Scientist: The target is a DUF2190 domain-containing protein from Eubacteriales.

Target sequence: MSKISFDGIGEVVATFTCGADVKAGQVVKASGNGAVDKCGDGERFCGVALTAEDGYAAVQVAGLVKVAAAEGVAVGWNKLLADGTGGVKKDSASPATGGDYLVISVDSDGAVVRL

Starting nanobody sequence: QVQLVESGGGLVQAGGSLRLSCAASGFTDRIIRMGWYRQAPGKQRELVAAIFIDDIIIYADFVKGRFTISRGNAKNTVYLQMNSLSVEDTAVYYCATTTVRRIFIKREDYWGQGTQVTVSS

Structure prediction before any mutation:
């Protein structure tokens, strides 16, 4: 059995203003200069909120992060979209509009995605 | 063992100044946010100021330029310079950190013991 563990190498975190709907653990989208909002179902995302309080979110925009993932997300390259609940889903459309992401592990708690 | 050690509180006359310090040690996860909160008797704890890992700073509305949060060179220490103090600033001031386990996105908040600030008229 193998596990993936990182000690902060390669992470990029930036602080954005955010709406009250943004919650920690959720994928978010850019909504303006220095601002993020909650993603709707089927939207592209720019990162994952690590914290969200006091009108600000610390958002991870690069590196490995674990997010909730719908069925069908598998290890390997996936085109991913937000699923409207804060997690991600595989873009099965033709043509697909989701971003290309490397998924390096999947379990019952979610998927580890390279942003 | 995670520790947050506050210092610099005390008794000061209205209009005076104090500088609070918080030294953090024992953290193995990245500290995303460090901040100062305060709680007066019978009131809820409220944010005073916070500094994020990327050096973005936020202040509560009541601060209005009187207080300044800053980070020490080692990033394990934060300061709160408090100027133009009034009796309404009397409270216990707490240092707090937020960490997030990156792979699992589990938020953990840690609090110091608090340091009393008392402003006399």
């Amino acid at each position: 059995m193998s596990k993936i563990s990182f000690d902060g190498i390669g992470e990029v975190v930036a602080t954005f203003t955010c709406g009250a709907d943004v919650k920690a653990g959720q994928v978010v989208k850019a909504s303006g200069n220095g601002a993020v909002d909650k993603c709707g179902d089927g939207e592209r995302f720019c990162g994952v909120a690590l914290t969200a309080e006091d009108g600000y979110a610390a958002v991870q925009v690069a590196g490995l992060v674990k997010v909730a993932a719908a069925e069908g997300v598998a290890v390997g390259w996936n085109k991913l979209l937000a699923d409207g609940t804060g997690g991600v889903k595989k873009d099965s459309a033709s043509p697909a509009t989701g971003g290309d992401y490397l998924v390096i592990s999947v379990d019952s708690d979610g998927a580890v995605v390279r942003l | 063992q995670v520790q947050l050690v506050e210092s610099g509180g005390g008794l000061v006359q209205a209009g005076g100044s104090l500088r609070l310090s918080c030294a953090a040690s024992g953290f193995t996860d990245r500290i995303i946010r460090m901040g100062w909160y305060r709680q007066a008797p019978g009131k809820q704890r409220e944010l005073v100021a916070a500094i994020f890992i990327d050096d973005i700073i936020i202040y509560a509305d009541f601060v209005k330029g009187r207080f300044t949060i800053s980070r020490g060179n080692a990033k394990n220490t934060v300061y709160l310079q408090m100027n133009s103090l009034s009796v309404e600033d009397t409270a216990v001031y707490y240092c707090a950190t937020t960490t997030v386990r990156r792979i699992f996105i589990k938020r953990e908040d840690y609090w110091g013991q608090g340091t009393q600030v008392t402003v006399s008229s």

Colleague: All structures and binding outcomes here are computed predictions, not experimental measurements.

Scientist: What does Phe52→Tyr/Ile103→Tyr do in the nanobody?

Colleague: It is predicted to improve binding. In CDR2, the new tyrosine stays against target Thr15 and trades target Tyr56 for Ala58. In CDR3, Tyr103 keeps target Val112 and adds Phe6 and a backbone hydrogen bond with Lys66. Either mutation could be responsible, and both enter the best design so far.

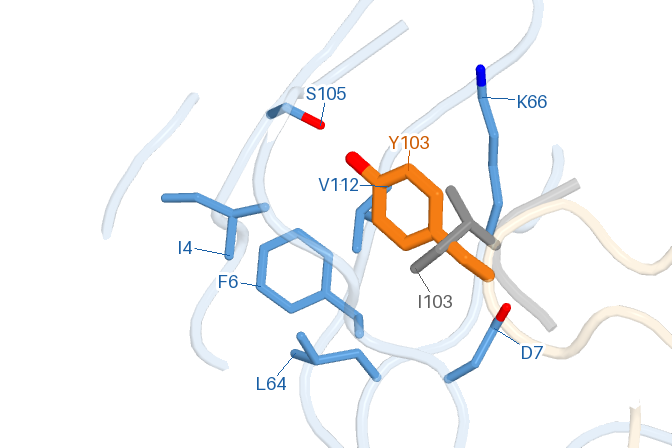
Ile103→Tyr, with the old side chain gray, the new one orange, and target residues including Phe6, Lys66 and Val112 blue. Only one of the repeated predictions is pictured each time, with dashes for its possible hydrogen bonds; only those that persist from model to model count as bonds in the text.

Scientist: And Arg102→Gly/Tyr103→Asn on top of that?

Colleague: The modelled interaction is essentially unchanged. Glycine gives up a salt bridge to target Glu11, and asparagine loses target Val112, but both form backbone hydrogen bonds with target Asp7, which may compensate. Neither mutation is kept.

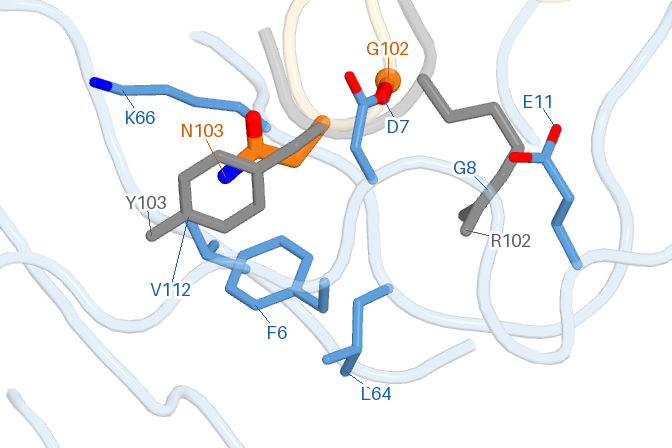
Arg102→Gly/Tyr103→Asn, with target Phe6, Asp7, Glu11 and Lys66.

Scientist: What about Thr98→Ile/Tyr103→Ile, both in CDR3?

Colleague: That gives a large predicted gain, which the contacts don't explain. Position 98 only grazes target Thr51 and Glu53 before and after, while the restored Ile103 gives up the tyrosine's contacts and merely brushes target Asp7 and Lys66. This becomes the best design so far, differing from the start by Tyr52 and Ile98.

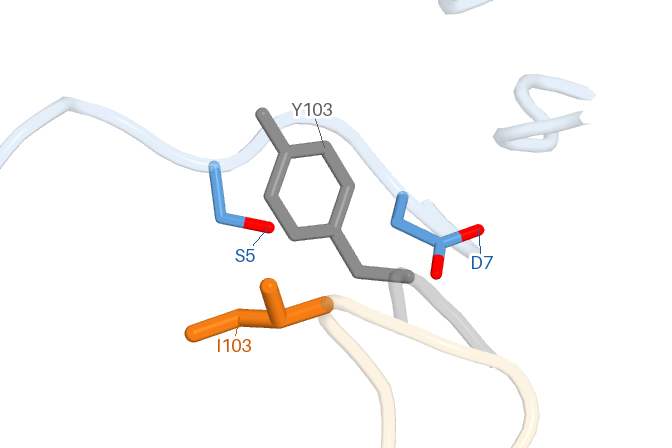
Tyr103→Ile near target Ser5 and Asp7, with the old binder laid onto the new pose.

Scientist: How does Asp54→Ser/Ile105→Tyr fare?

Colleague: It is predicted to impair binding severely and is dropped. Binder Asp54, in CDR2, had hydrogen bonds to the backbone and side chain of target Thr15, while Ile105, in CDR3, lay against target Gly25 and Leu50. The variant cannot be placed reliably, so its contacts are unknown. Serine may be too short, or tyrosine too bulky.

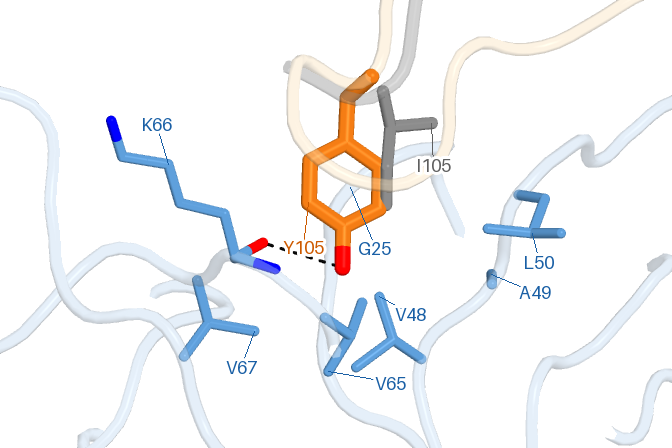
Ile105→Tyr, with target Gly25, Leu50 and Lys66.

Scientist: What happens with Ile98→Thr/Ile105→Asp?

Colleague: The modelled interaction gets much weaker. Position 98 remains at the fringe, but Asp105 leaves target Gly25 and Leu50 for Lys66, which binder Phe104 no longer touches. A charge probably suits that nonpolar patch poorly, although the threonine may also contribute. Both isoleucines stay.

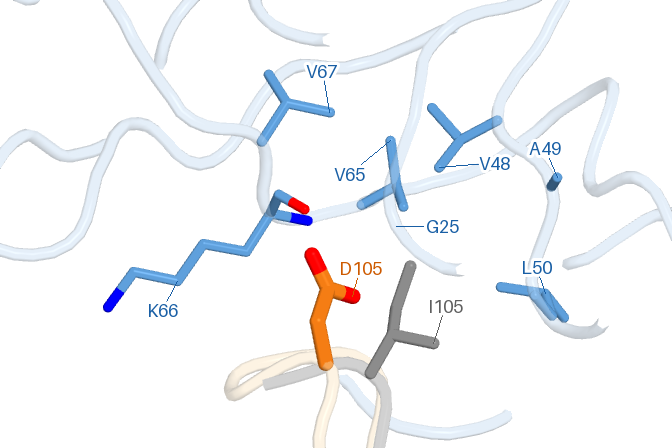
Ile105→Asp, with target Gly25, Leu50 and Lys66.

Scientist: And Tyr52→Phe/Arg102→Val?

Colleague: This pair is predicted to be harmful and is set aside. Phe52 keeps the tyrosine's neighbours. Val102 touches target Glu11, Leu50 and Gln60, but cannot reproduce arginine's salt bridges to Asp7 and Glu11 or its hydrogen bond to Gln60. Binder Phe104 and Ile105 also lose packing. Since the earlier glycine variant tolerated losing this arginine, charge alone is an unlikely explanation.

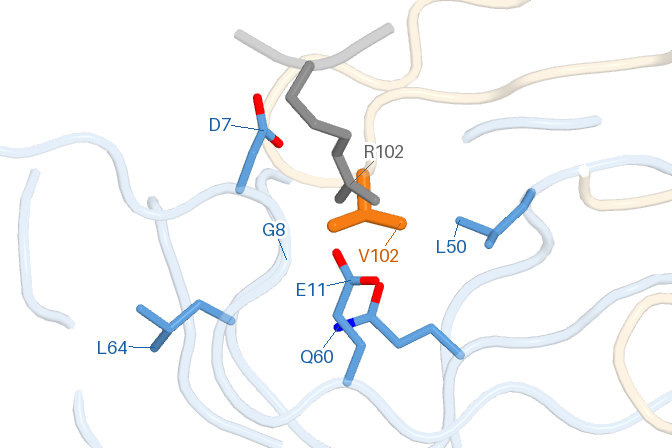
Arg102→Val near target Asp7, Glu11 and Gln60, with the old binder laid onto the new pose.

Scientist: What does Ile98→Thr/Ile105→Val give?

Colleague: A large predicted loss, so it isn't kept. Valine still reaches target Gly25 and Leu50, and Thr98 loses only a glancing contact with target Glu53, so the contacts say little. Both variants restoring Thr98 fare badly, which suggests that Ile98 matters, but both also change Ile105.

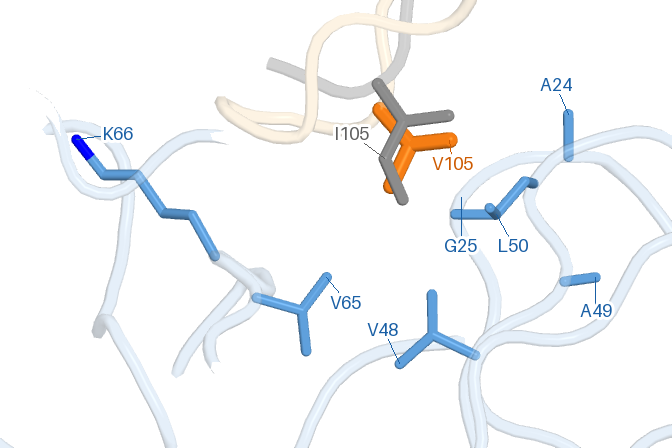
Ile105→Val, with target Ala24, Gly25 and Leu50.

Scientist: How about Arg33→Met/Phe104→Val?

Colleague: Predicted binding is strongly impaired, and the variant is discarded. Arg33, in CDR1, had salt bridges to target Glu53 and Asp54, whereas neutral methionine finds no lasting partner. Val104 keeps target Lys66 but loses Asp109. Leaving the acidic pair without Arg33 is a plausible cause, though the two mutations aren't separated.

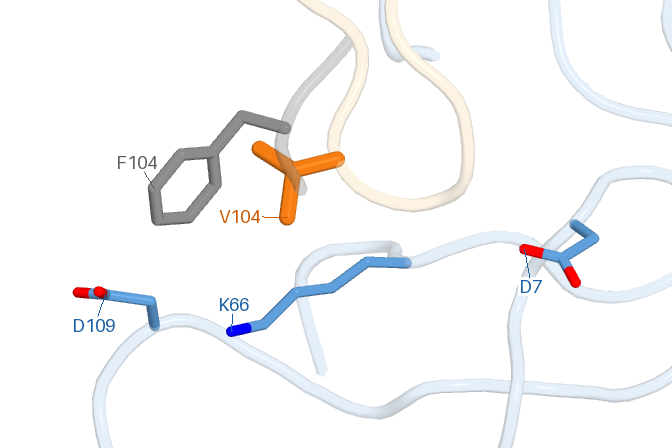
Phe104→Val, with target Asp7, Lys66 and Asp109.

Scientist: And Ile103→Leu/Arg107→Gly?

Colleague: The modelled interaction becomes far weaker. Leu103 gains target Phe6 and a backbone hydrogen bond with Lys66, but glycine removes CDR3's salt bridge to target Glu53, and binder Ile105 slips off target Leu50. The lost charge or a floppier loop may outweigh the new contacts. Neither mutation carries forward.

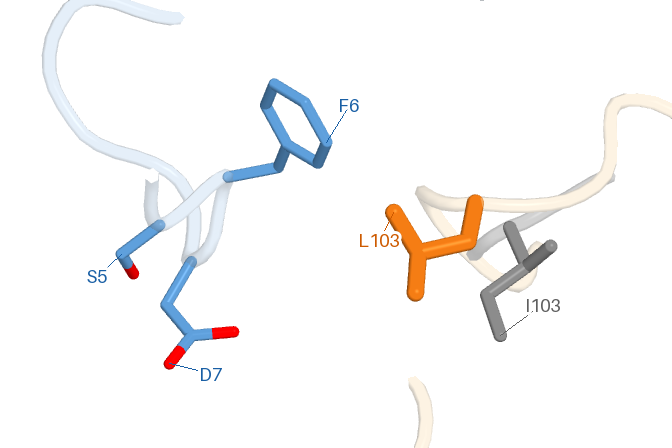
Ile103→Leu, with target Ser5, Phe6 and Asp7.

Scientist: What comes of Val100→Phe/Phe104→Val?

Colleague: It is predicted to be helpful. Where Val100 touched only target Leu50, the aromatic ring also covers Ala24 and Gly25. Val104 has no stable contact, giving up target Lys66 and Asp109, while binder framework residue Tyr37 gains a hydrogen bond to target Asp54. Fuller coverage of the nonpolar patch may explain the gain, but the credit belongs to the pair, and both join the best design so far.

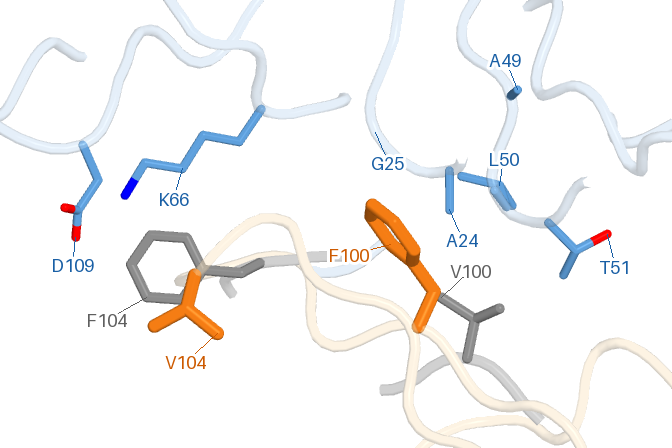
Val100→Phe/Phe104→Val, with target Ala24, Gly25, Leu50, Lys66 and Asp109.

Scientist: From there, what does Tyr52→Phe/Ile105→Val do?

Colleague: It brings a large predicted loss and is rejected. In the best design so far, Tyr52 hydrogen-bonds to target Glu53, which phenylalanine cannot do without a hydroxyl. Val105 keeps target Lys66 but loses Gly25 and Val67, and binder Arg107 loses its hydrogen bond to the backbone of target Ala52. Together, two small trims seem to loosen a close fit.

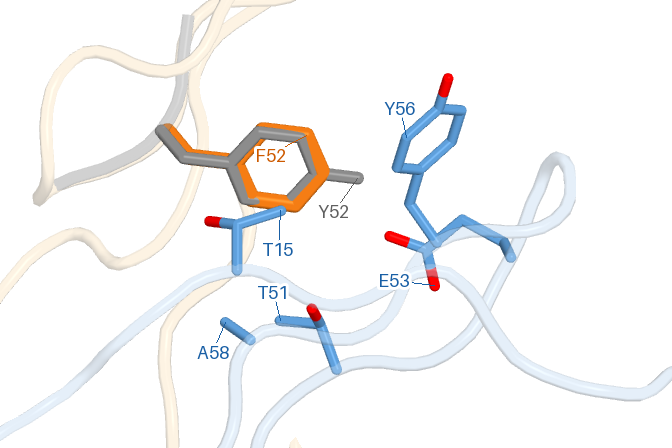
Tyr52→Phe, with target Thr15, Glu53, Tyr56 and Ala58.

Scientist: What about Arg33→Asn/Asp54→Ile?

Colleague: That is predicted to be very harmful, and it isn't adopted. No dependable binding arrangement emerges, so only the old contacts can guide us. Asparagine lacks the charge that paired with target Glu53 and Asp54, and isoleucine's side chain cannot hydrogen-bond to target Thr15. Two polar anchors are probably lost at once.

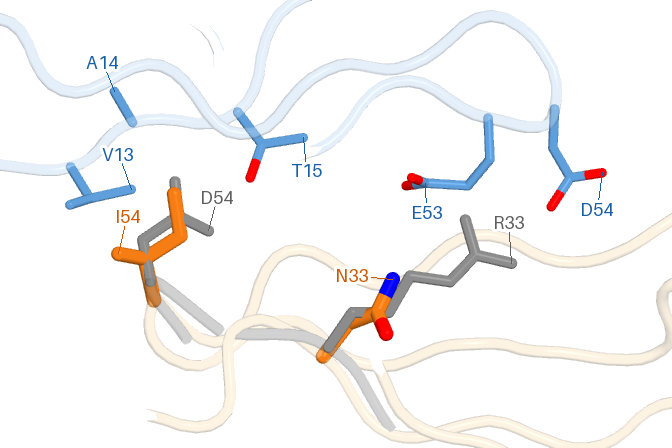
Arg33→Asn/Asp54→Ile laid onto the earlier design's pose, with target Thr15, Glu53 and Asp54.

Scientist: And Ile58→Ser/Ile103→Gly?

Colleague: The modelled interaction weakens sharply, so both isoleucines remain. The direct contacts don't account for it: Ser58, in CDR2, still meets target Tyr56, and Gly103 keeps the backbone hydrogen bond with target Lys66. The effect may be indirect, since binder Arg33 and Tyr52 lose their polar links to target Glu53, as does binder Tyr37 to target Asp54.

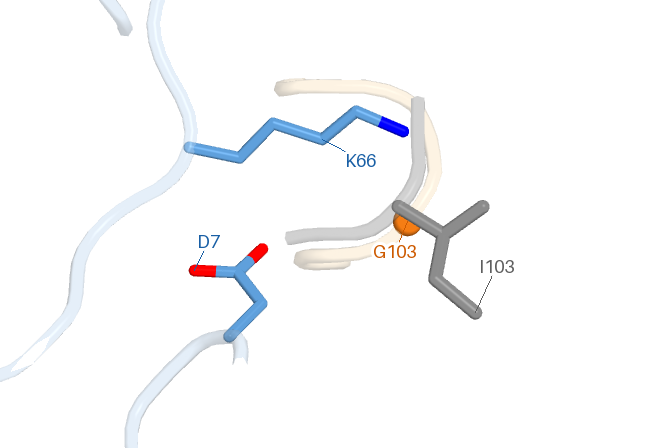
Ile103→Gly, with target Asp7 and Lys66.

Scientist: How does Tyr52→Asp/Ile56→His compare?

Colleague: It is predicted to impair binding greatly and is left out. Asp52 hydrogen-bonds to target Thr15, but gives up the ring's contacts with Tyr56 and Ala58 and the bond to Glu53. His56 keeps target Thr15 and adds Tyr56. Binder Arg33 also loses its salt bridge to target Glu53, so an extra carboxylate may unsettle this acidic neighbourhood.

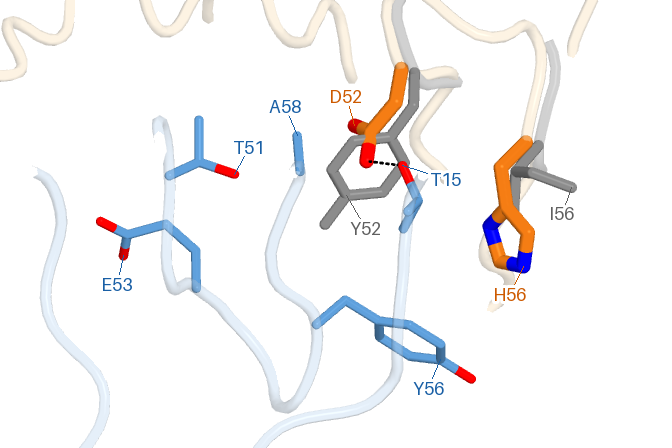
Tyr52→Asp/Ile56→His, with target Thr15, Glu53, Tyr56 and Ala58.

Scientist: What is the effect of Arg33→Ser/Arg107→Ser?

Colleague: A heavy predicted loss, so the arginines stay. Both formed salt bridges to target Glu53, and Arg33 also paired with target Asp54. Ser33 makes no persistent contact, and Ser107 only skims target Ala24 and Leu50. Short, neutral side chains presumably can neither reach nor balance the acidic pair.

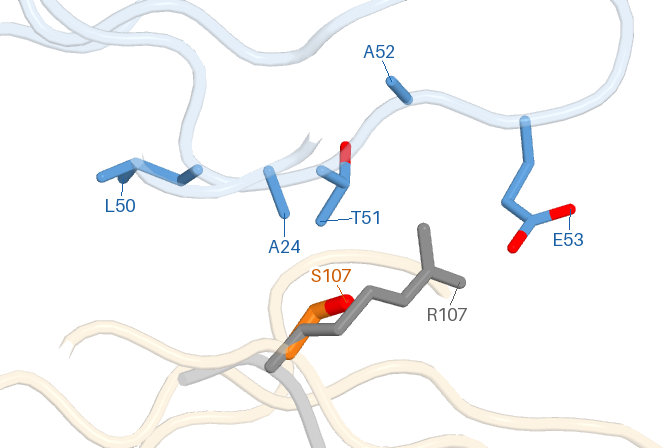
Arg107→Ser, with target Ala24, Leu50, Ala52 and Glu53.

Scientist: And Arg33→Tyr/Ile53→Arg?

Colleague: The modelled interaction is much weaker, and neither mutation is retained. Tyr33 rests against target Glu53 without the salt bridges, and binder Tyr37 and Tyr52 lose their hydrogen bonds. Arg53, in CDR2, exchanges nonpolar contact with target Val13 for a salt bridge to Glu11. That new charge pair apparently doesn't repay what is lost.

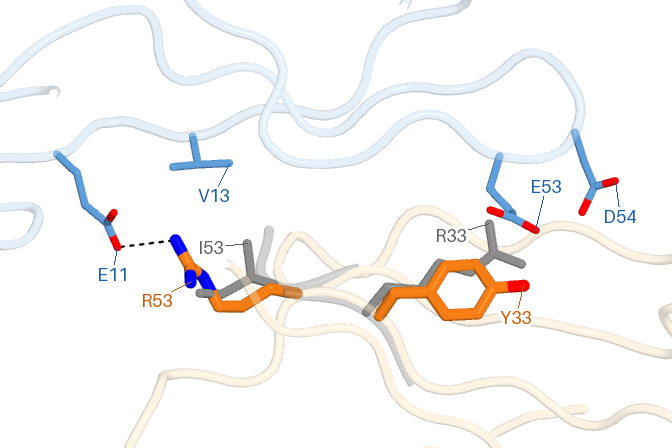
Arg33→Tyr/Ile53→Arg, with target Glu11, Val13, Glu53 and Asp54.

Scientist: Which design is best overall?

Colleague: The one carrying Phe52→Tyr/Thr98→Ile/Val100→Phe/Phe104→Val. It is predicted to bind far better than the start, with a confidently modelled interface.

Its sequence: QVQLVESGGGLVQAGGSLRLSCAASGFTDRIIRMGWYRQAPGKQRELVAAIYIDDIIIYADFVKGRFTISRGNAKNTVYLQMNSLSVEDTAVYYCATITFRRIVIKREDYWGQGTQVTVSS

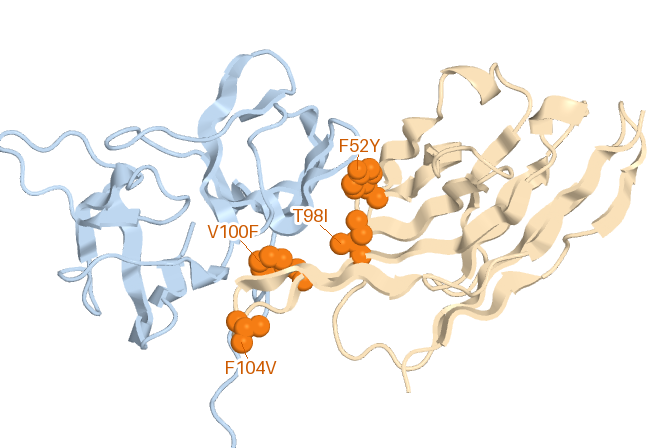
The whole final complex, with the target pale blue, the binder pale orange and side chains that differ from the start as orange spheres.

Scientist: So what does this target want from a binder?

Colleague: The predictions favor positive charge and hydrogen-bond donors around target Glu53 and Asp54, supplied by binder Arg33, Arg107, Tyr37 and Tyr52. Along the target strand from Val13 to Thr15, they favor a nonpolar side chain at binder position 53 and a hydrogen-bond acceptor at 54, with binder Tyr52 and Ile58 against nearby target Tyr56.

In CDR3 they favor hydrophobic side chains: Ile98 by target Thr51, Phe100 over target Ala24, Gly25 and Leu50, and Ile105 by target Gly25 and Val67. Binder Arg102 complements target Asp7 and Glu11 but seems more negotiable, and position 104 need not touch the target.

They argue against removing the arginine at binder position 33 or 107, putting acids at 52 or 105, or resizing Ile105. Because the mutations come in pairs, each of these single-position preferences remains an inference.